Designing a minibinder for a DUF6527 family protein

The target is a DUF6527 family protein from Flavobacteriaceae.

Target sequence: MRALRNIIQNISTHFPWNRYTFRYVEDIPEYPARRILYIVGSIKSSWLLFFKCPCGCDKVIHLNLMEDESPRWSYTMIRNRVNIAPSIHRLKGCKSHFWIKKGRIIWCFH

Starting binder sequence: NRRERLIERAQKHYKIVASMSRNILADGPNPEVEAIYREAISLADGVEYKTEDEAEEILEKLIGLYEKVYLFQ

Structure prediction before any mutation:
Amino acid sequence: MRALRNIIQNISTHFPWNRYTFRYVEDIPEYPARRILYIVGSIKSSWLLFFKCPCGCDKVIHLNLMEDESPRWSYTMIRNRVNIAPSIHRLKGCKSHFWIKKGRIIWCFH
Amino acid sequence: NRRERLIERAQKHYKIVASMSRNILADGPNPEVEAIYREAISLADGVEYKTEDEAEEILEKLIGLYEKVYLFQ
Repeated sequence: MRALRNIIQNISTHFPWNRYTFRYVEDIPEYPARRILYIVGSIKSSWLLFFKCPCGCDKVIHLNLMEDESPRWSYTMIRNRVNIAPSIHRLKGCKSHFWIKKGRIIWCFH
Repeated sequence: NRRERLIERAQKHYKIVASMSRNILADGPNPEVEAIYREAISLADGVEYKTEDEAEEILEKLIGLYEKVYLFQ
């Protein structure tokens, strides 16, 4: 039991990028920090979600919030935790596919 | 007013396209993304002085560039 639990816990610690905090900013940051989801604009007029990819590649992901165009995402805030819909699927590079729910990364395995 | 909203939306789309283009180009040359970036710069230049109709046309072109550059994300 203890050895198996340690193995399971060891596996879960291999996902160090699992939790994001958030920060409202007025414009796109020049030097974004890891594990921060930047909400660009004001609370009433956010237009971009901007954050480093959770895979560790250090590339920045841009998620458009503006309506009437595609692709577009939305977010909700529940107990100071961010939920993003739809899922995020990078088309190039690391091709990571995931959801952000309650500030955590939920990987879509293929 | 509508003109001001169109100009603001165009500037936001430009900022997204420019930021995505720089992020992609940091990995090496990409002539298609370079062309997108140059066009976005040209469209955004002086957009605050455009008429409502001109700003609407610029916005539509910038949205098209966003859709293109997104394919490289």

All structures and binding outcomes here are computational predictions, and none comes from an assay.

Does mutating the binder's lysine 15 to tyrosine affect binding? It doesn't appear to in the prediction, so the starting design remains the baseline. Lys15, in helix 1, forms a salt bridge with target Asp27 and rests against Trp47. Tyrosine hydrogen-bonds to that aspartate and the Ile28 backbone, and touches Ile28, Trp47 and Leu48. These gains may simply offset the lost charge pair.

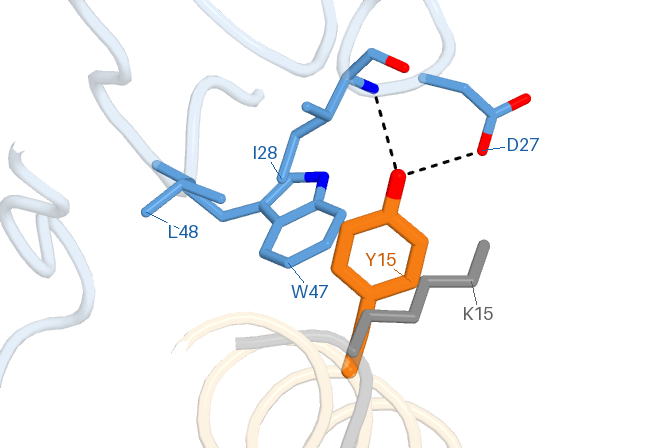
Lysine 15 to tyrosine, with the old side chain gray, the new one orange, and target Asp27, Ile28, Trp47 and Leu48 blue. In every panel, a dashed line is a polar contact in that particular model; the description keeps to bonds found in a majority of the models.

How would serine 19 to valine, together with isoleucine 63 to leucine, change the interaction? It would weaken it sharply, the prediction says, and both are dropped. In the baseline, Ser19 hydrogen-bonds to target His62, while Ile63, in helix 3, leans on target Glu69. The mutant has no reliable bound arrangement. Valine cannot make serine's hydrogen bond, but either mutation could be responsible.

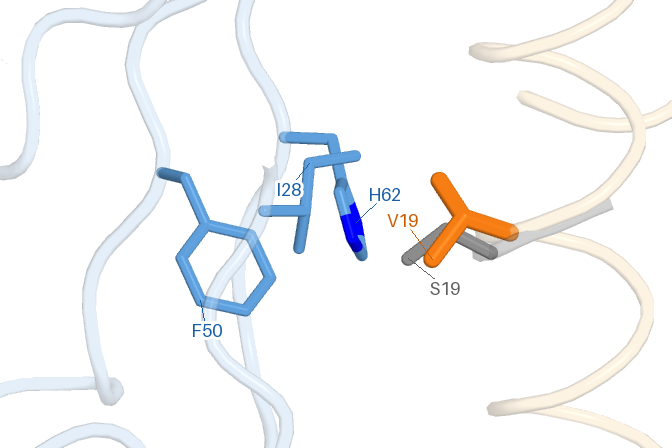
Serine 19 to valine, with target Ile28, Phe50 and His62.

Is serine 19 to alanine a gain-of-affinity substitution? No, predicted affinity falls steeply, and serine stays. Alanine still touches target His62 but cannot hydrogen-bond to it, and the binder's Gln73 also loses its bond to that side chain. Since only a hydroxyl has been removed, polar bonding to His62 looks central to the interface.

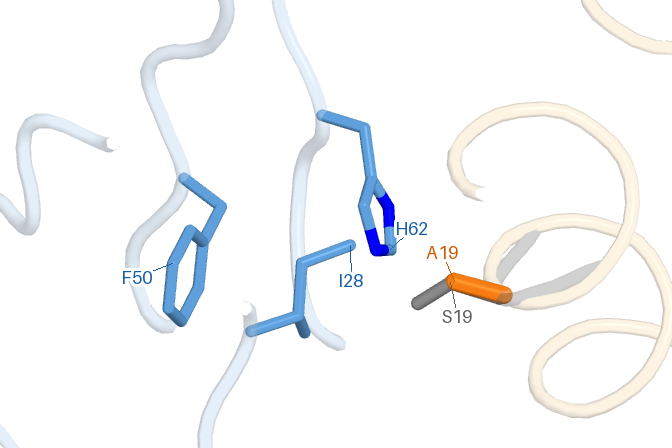
Serine 19 to alanine, with target Ile28, Phe50 and His62.

Does methionine 20 to aspartate affect how the binder binds? It seems to: predicted binding is far weaker, and methionine stays. Met20 lies against target His62, whereas the mutant cannot be placed on the target with confidence. A short, charged side chain probably covers the histidine poorly and is costly to shield from water.

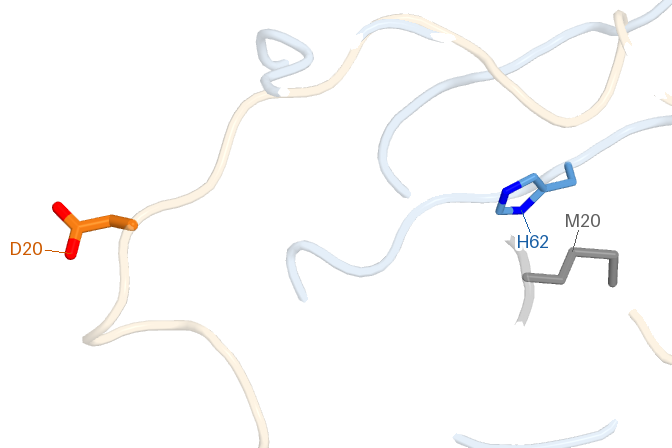
Methionine 20 to aspartate, laid onto the earlier design's pose, with target His62.

How would asparagine 23 to lysine and alanine 26 to phenylalanine change the interaction? They likely wouldn't change predicted binding, and neither is kept. Lys23 trades asparagine's hydrogen bond to the target's Val60 backbone for side-on contact with that valine. Ala26 only grazes target Lys59, and the larger phenylalanine finds no lasting partner.

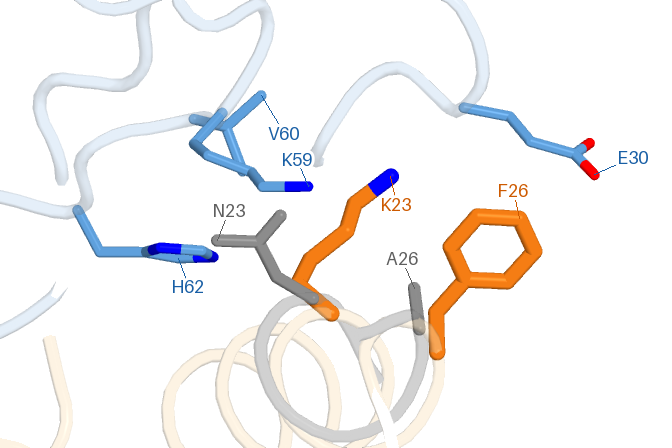
Asparagine 23 to lysine and alanine 26 to phenylalanine, with target Glu30, Lys59, Val60 and His62.

Do glutamate 67 to glutamine and phenylalanine 72 to glutamine make a gain-of-affinity pair? Yes, predicted affinity improves, and this mutant becomes the baseline. In helix 3, Glu67 hardly reaches target Ser70, but Gln67 hydrogen-bonds to its backbone. Position 72 only brushes target Lys92 either way, and the binder's Gln73 loses a bond to the His62 backbone. The new bond may help, as may removing a negative charge near the target's acidic Asp68 and Glu69, though neither mutation is tested alone.

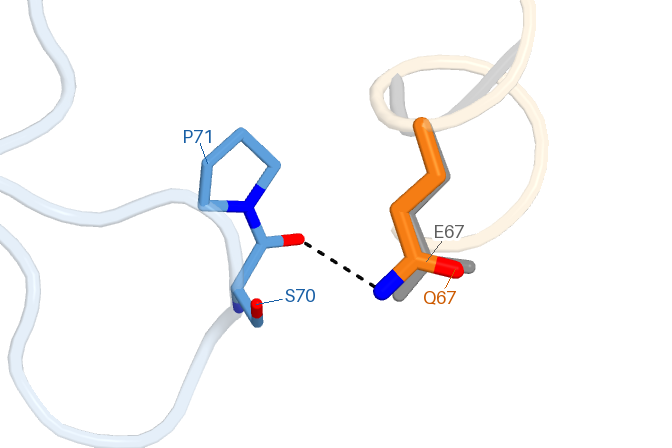
Glutamate 67 to glutamine, with target Ser70 and Pro71.

Do arginine 9 to histidine and methionine 20 to glutamine affect binding? They don't appear to in the prediction, so the baseline stands. His9 replaces a salt bridge to target Glu69 with a hydrogen bond and also touches Met66. Gln20 stays against target His62 and adds a hydrogen bond to it. Unlike aspartate, glutamine is neutral and close to methionine in length, which may explain why it is tolerated here.

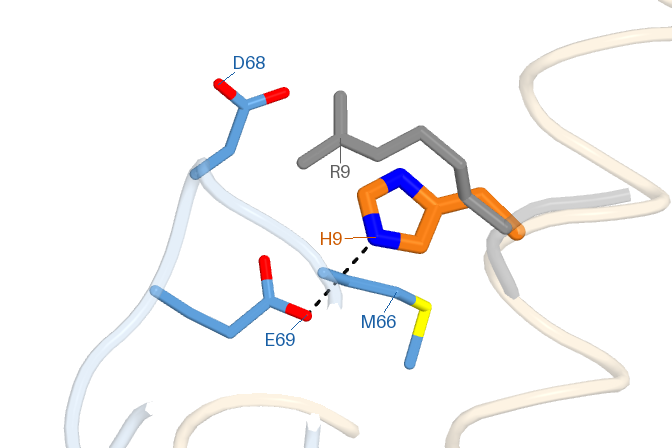
Arginine 9 to histidine, with target Met66, Asp68 and Glu69.

How would asparagine 23 to histidine and leucine 71 to proline change the interaction? They are predicted to strengthen it, and both join the baseline. Position 23 gives up hydrogen bonds to target Lys59 and the Val60 backbone, and its new ring settles against Phe50 and Val60. Leu71 skims target Leu91 and Lys92, and proline skims only Lys92. Elsewhere, the binder's Arg9 switches its salt bridge from Glu69 to Asp68. Reaching Phe50, which Lys23 does not do, is a plausible source of the gain, but proline could also contribute by reshaping the end of helix 3.

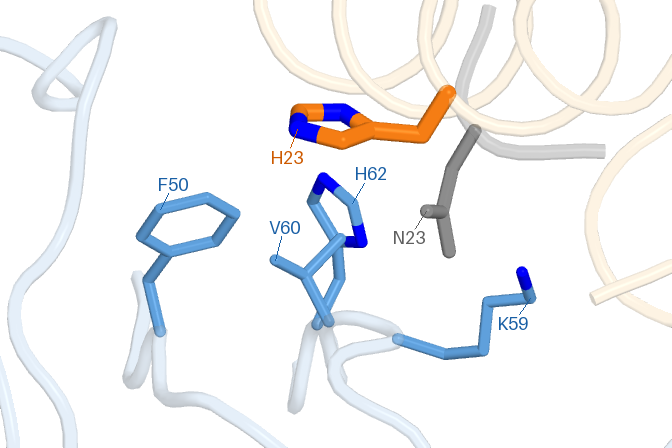
Asparagine 23 to histidine, with target Phe50, Lys59, Val60 and His62.

Is histidine 13 to threonine a gain-of-affinity substitution? Yes, predicted affinity rises, and Thr13 enters the baseline. Threonine keeps histidine's hydrogen bond and close contact with target Glu69 while letting go of Met66. The binder's Arg9 regains its salt bridge to Glu69 and Ile16 reaches target Asn64, although Tyr66 moves off Glu69. A smaller hydrogen-bond donor may let this part of helix 1 sit more comfortably.

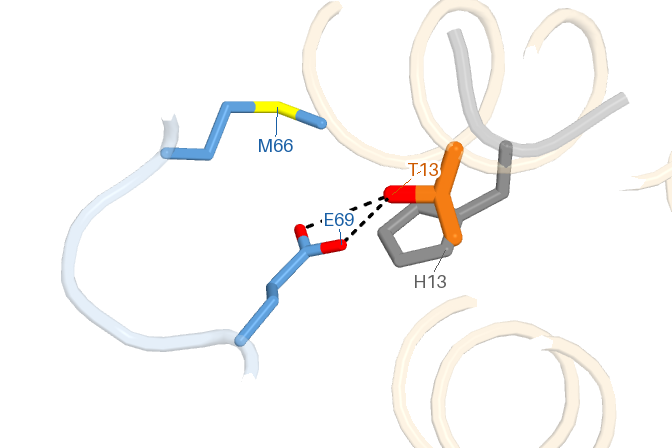
Histidine 13 to threonine, with target Met66 and Glu69.

Do leucine 59 to phenylalanine and isoleucine 63 to valine affect binding? Predicted binding appears unchanged, and neither is adopted. Phe59 lies against target Glu69, which leucine scarcely reaches, and Val63 touches it as isoleucine does. Extra hydrophobic surface probably offers little to a charged glutamate.

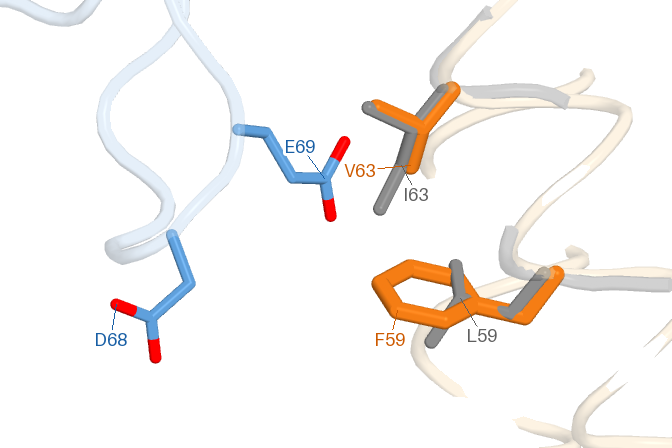
Isoleucine 63 to valine and leucine 59 to phenylalanine, with target Asp68 and Glu69.

How would the binder's aspartate 27 to serine change the interaction? It likely wouldn't change predicted affinity, and aspartate stays. The salt bridge to target Lys59 becomes a hydrogen bond, so a neutral polar partner seems sufficient for this lysine.

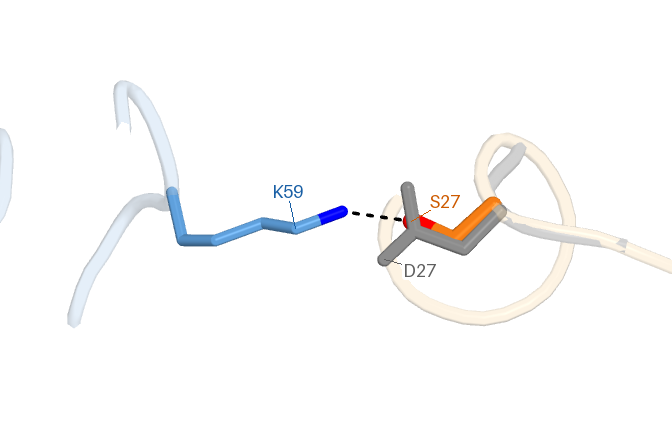
Aspartate 27 to serine, with target Lys59.

Do lysine 15 to tyrosine and isoleucine 16 to leucine make a gain-of-affinity pair? No, predicted affinity is about the same, and the baseline holds. Tyr15 repeats its earlier contacts, including those with target Trp47 and Leu48. Ile16 touches those two residues and Asn64, whereas leucine shifts to His62 and Asn64. The tyrosine may be covering the hydrophobic surface that leucine leaves.

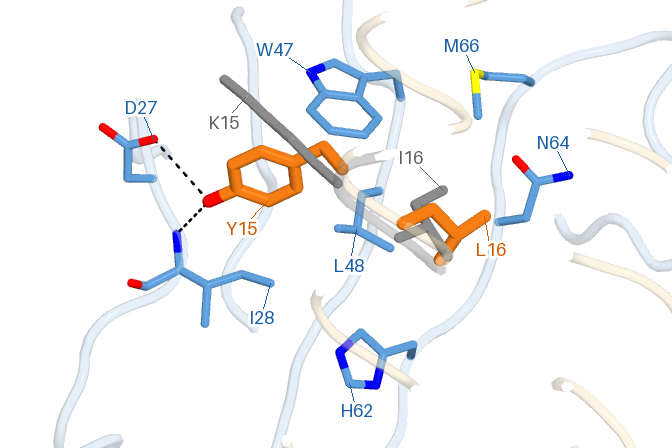
Lysine 15 to tyrosine and isoleucine 16 to leucine, with target Asp27, Ile28, Trp47, Leu48, His62, Asn64 and Met66.

Do serine 19 to leucine and tyrosine 66 to leucine affect binding? They seem to: predicted binding weakens greatly, and both are discarded. Leu19 touches target Ile28 and His62 but lacks serine's hydrogen bond. Tyr66 spans target Asn64, Ser70 and Pro71 and bonds to the Pro71 backbone, while Leu66 retains only Asn64. The binder also loses its Lys15 salt bridge and Gln67 hydrogen bond, and new bonds from His23 and Tyr70 to target His62 evidently fail to compensate. The result fits the other replacements of Ser19, so the cost of losing Tyr66 alone is unknown.

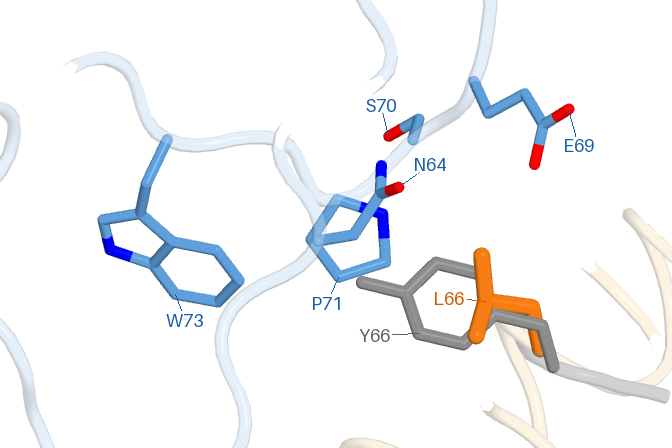
Tyrosine 66 to leucine, with target Asn64, Glu69, Ser70, Pro71 and Trp73.

How would arginine 9 to lysine and glutamine 72 to valine change the interaction? They would weaken predicted binding, and neither is kept. Lys9 touches target Met66 and Glu69 and bonds to the Glu67 backbone, but forms no salt bridge. Val72 leaves the fringe of target Lys92 for Trp73. His9 also lacks the bridge and is tolerated in its own pair, so the loss may concern hydrogen bonding to Glu69, which histidine preserves. Valine could equally be the cause.

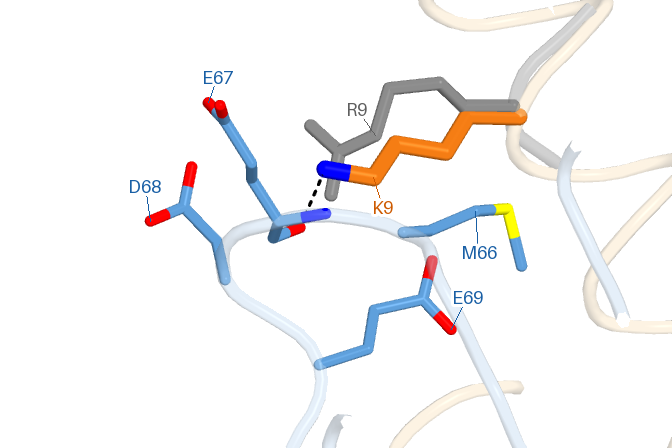
Arginine 9 to lysine, with target Met66, Glu67, Asp68 and Glu69.

Is lysine 15 to arginine a gain-of-affinity substitution? No, predicted affinity is essentially unchanged, and lysine stays. Arginine preserves the salt bridge to target Asp27 and the contact with Trp47, adding a bond to the Glu26 backbone. Both long, positive side chains seem to do the same job.

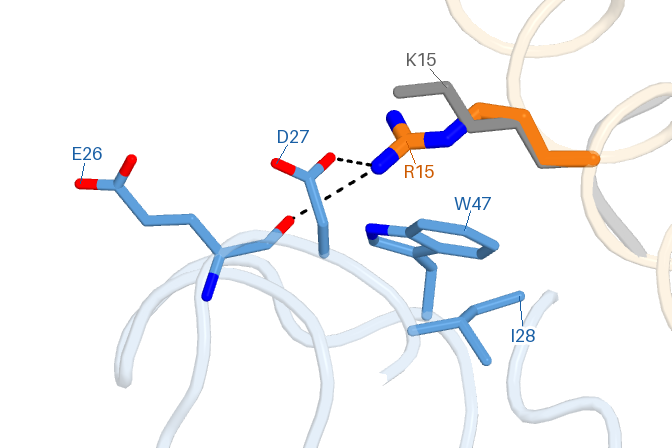
Lysine 15 to arginine, with target Glu26, Asp27, Ile28 and Trp47.

Do lysine 12 to asparagine and threonine 13 to valine affect binding? They seem to: predicted binding is much weaker, and both are rejected. Asn12 still touches target Trp47 and Met66, though it lacks lysine's charge and long hydrocarbon stem. Val13 meets Met66 and Glu69 without the hydrogen bond to Glu69 that both threonine and histidine supply. Because valine is shaped like threonine, the missing hydroxyl is a likely cause, but Asn12 may share the blame.

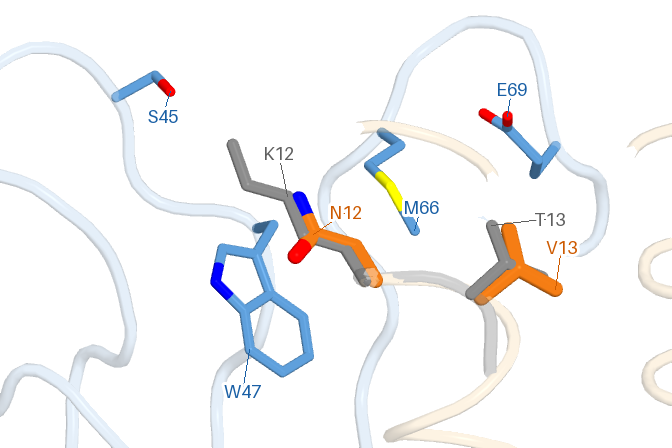
Lysine 12 to asparagine and threonine 13 to valine, with target Ser45, Trp47, Met66 and Glu69.

The best design carries histidine 13 to threonine, asparagine 23 to histidine, glutamate 67 to glutamine, leucine 71 to proline and phenylalanine 72 to glutamine. It is predicted to bind far better than the starting design, with a confidently modelled interface.

Final binder sequence: NRRERLIERAQKTYKIVASMSRHILADGPNPEVEAIYREAISLADGVEYKTEDEAEEILEKLIGLYQKVYPQQ

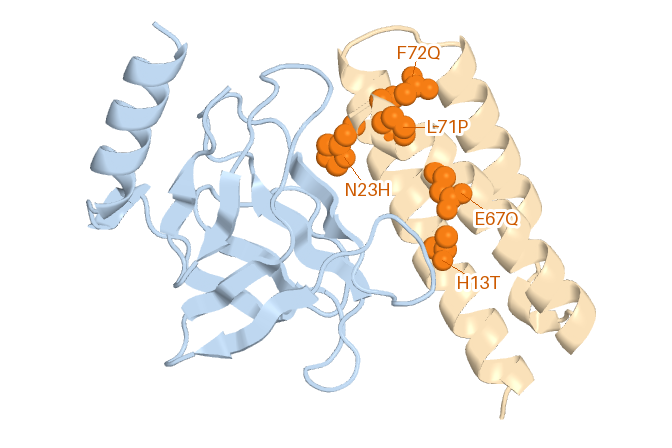
The final complex, with the target pale blue, the binder pale orange and the side chains that differ from the start as orange spheres.

The predictions favor a binder that gives target His62 and Glu69 hydrogen-bonding partners. His62 is best served by serine at binder position 19, supported by Gln73 and a long, neutral side chain at 20. Glu69 is best served by a small donor, threonine, at 13, with arginine at 9.

Around these, the favored binder covers target Trp47 with Lys12, Lys15 and Ile16, and sets the His23 ring against Phe50 and Val60. From helix 3, Tyr66 and Gln67 bond to the target backbone at Pro71 and Ser70, while Tyr70 rests on Pro71 and Trp73. Binder position 15 accepts lysine, arginine or tyrosine, and 27 accepts aspartate or serine.

The predictions argue most clearly against a nonpolar residue at 19 or aspartate at 20. Valine at 13 and leucine at 66 also warrant caution, though each is seen only in a pair. Added bulk at 26 or 59 brings no predicted gain in the pairs tried.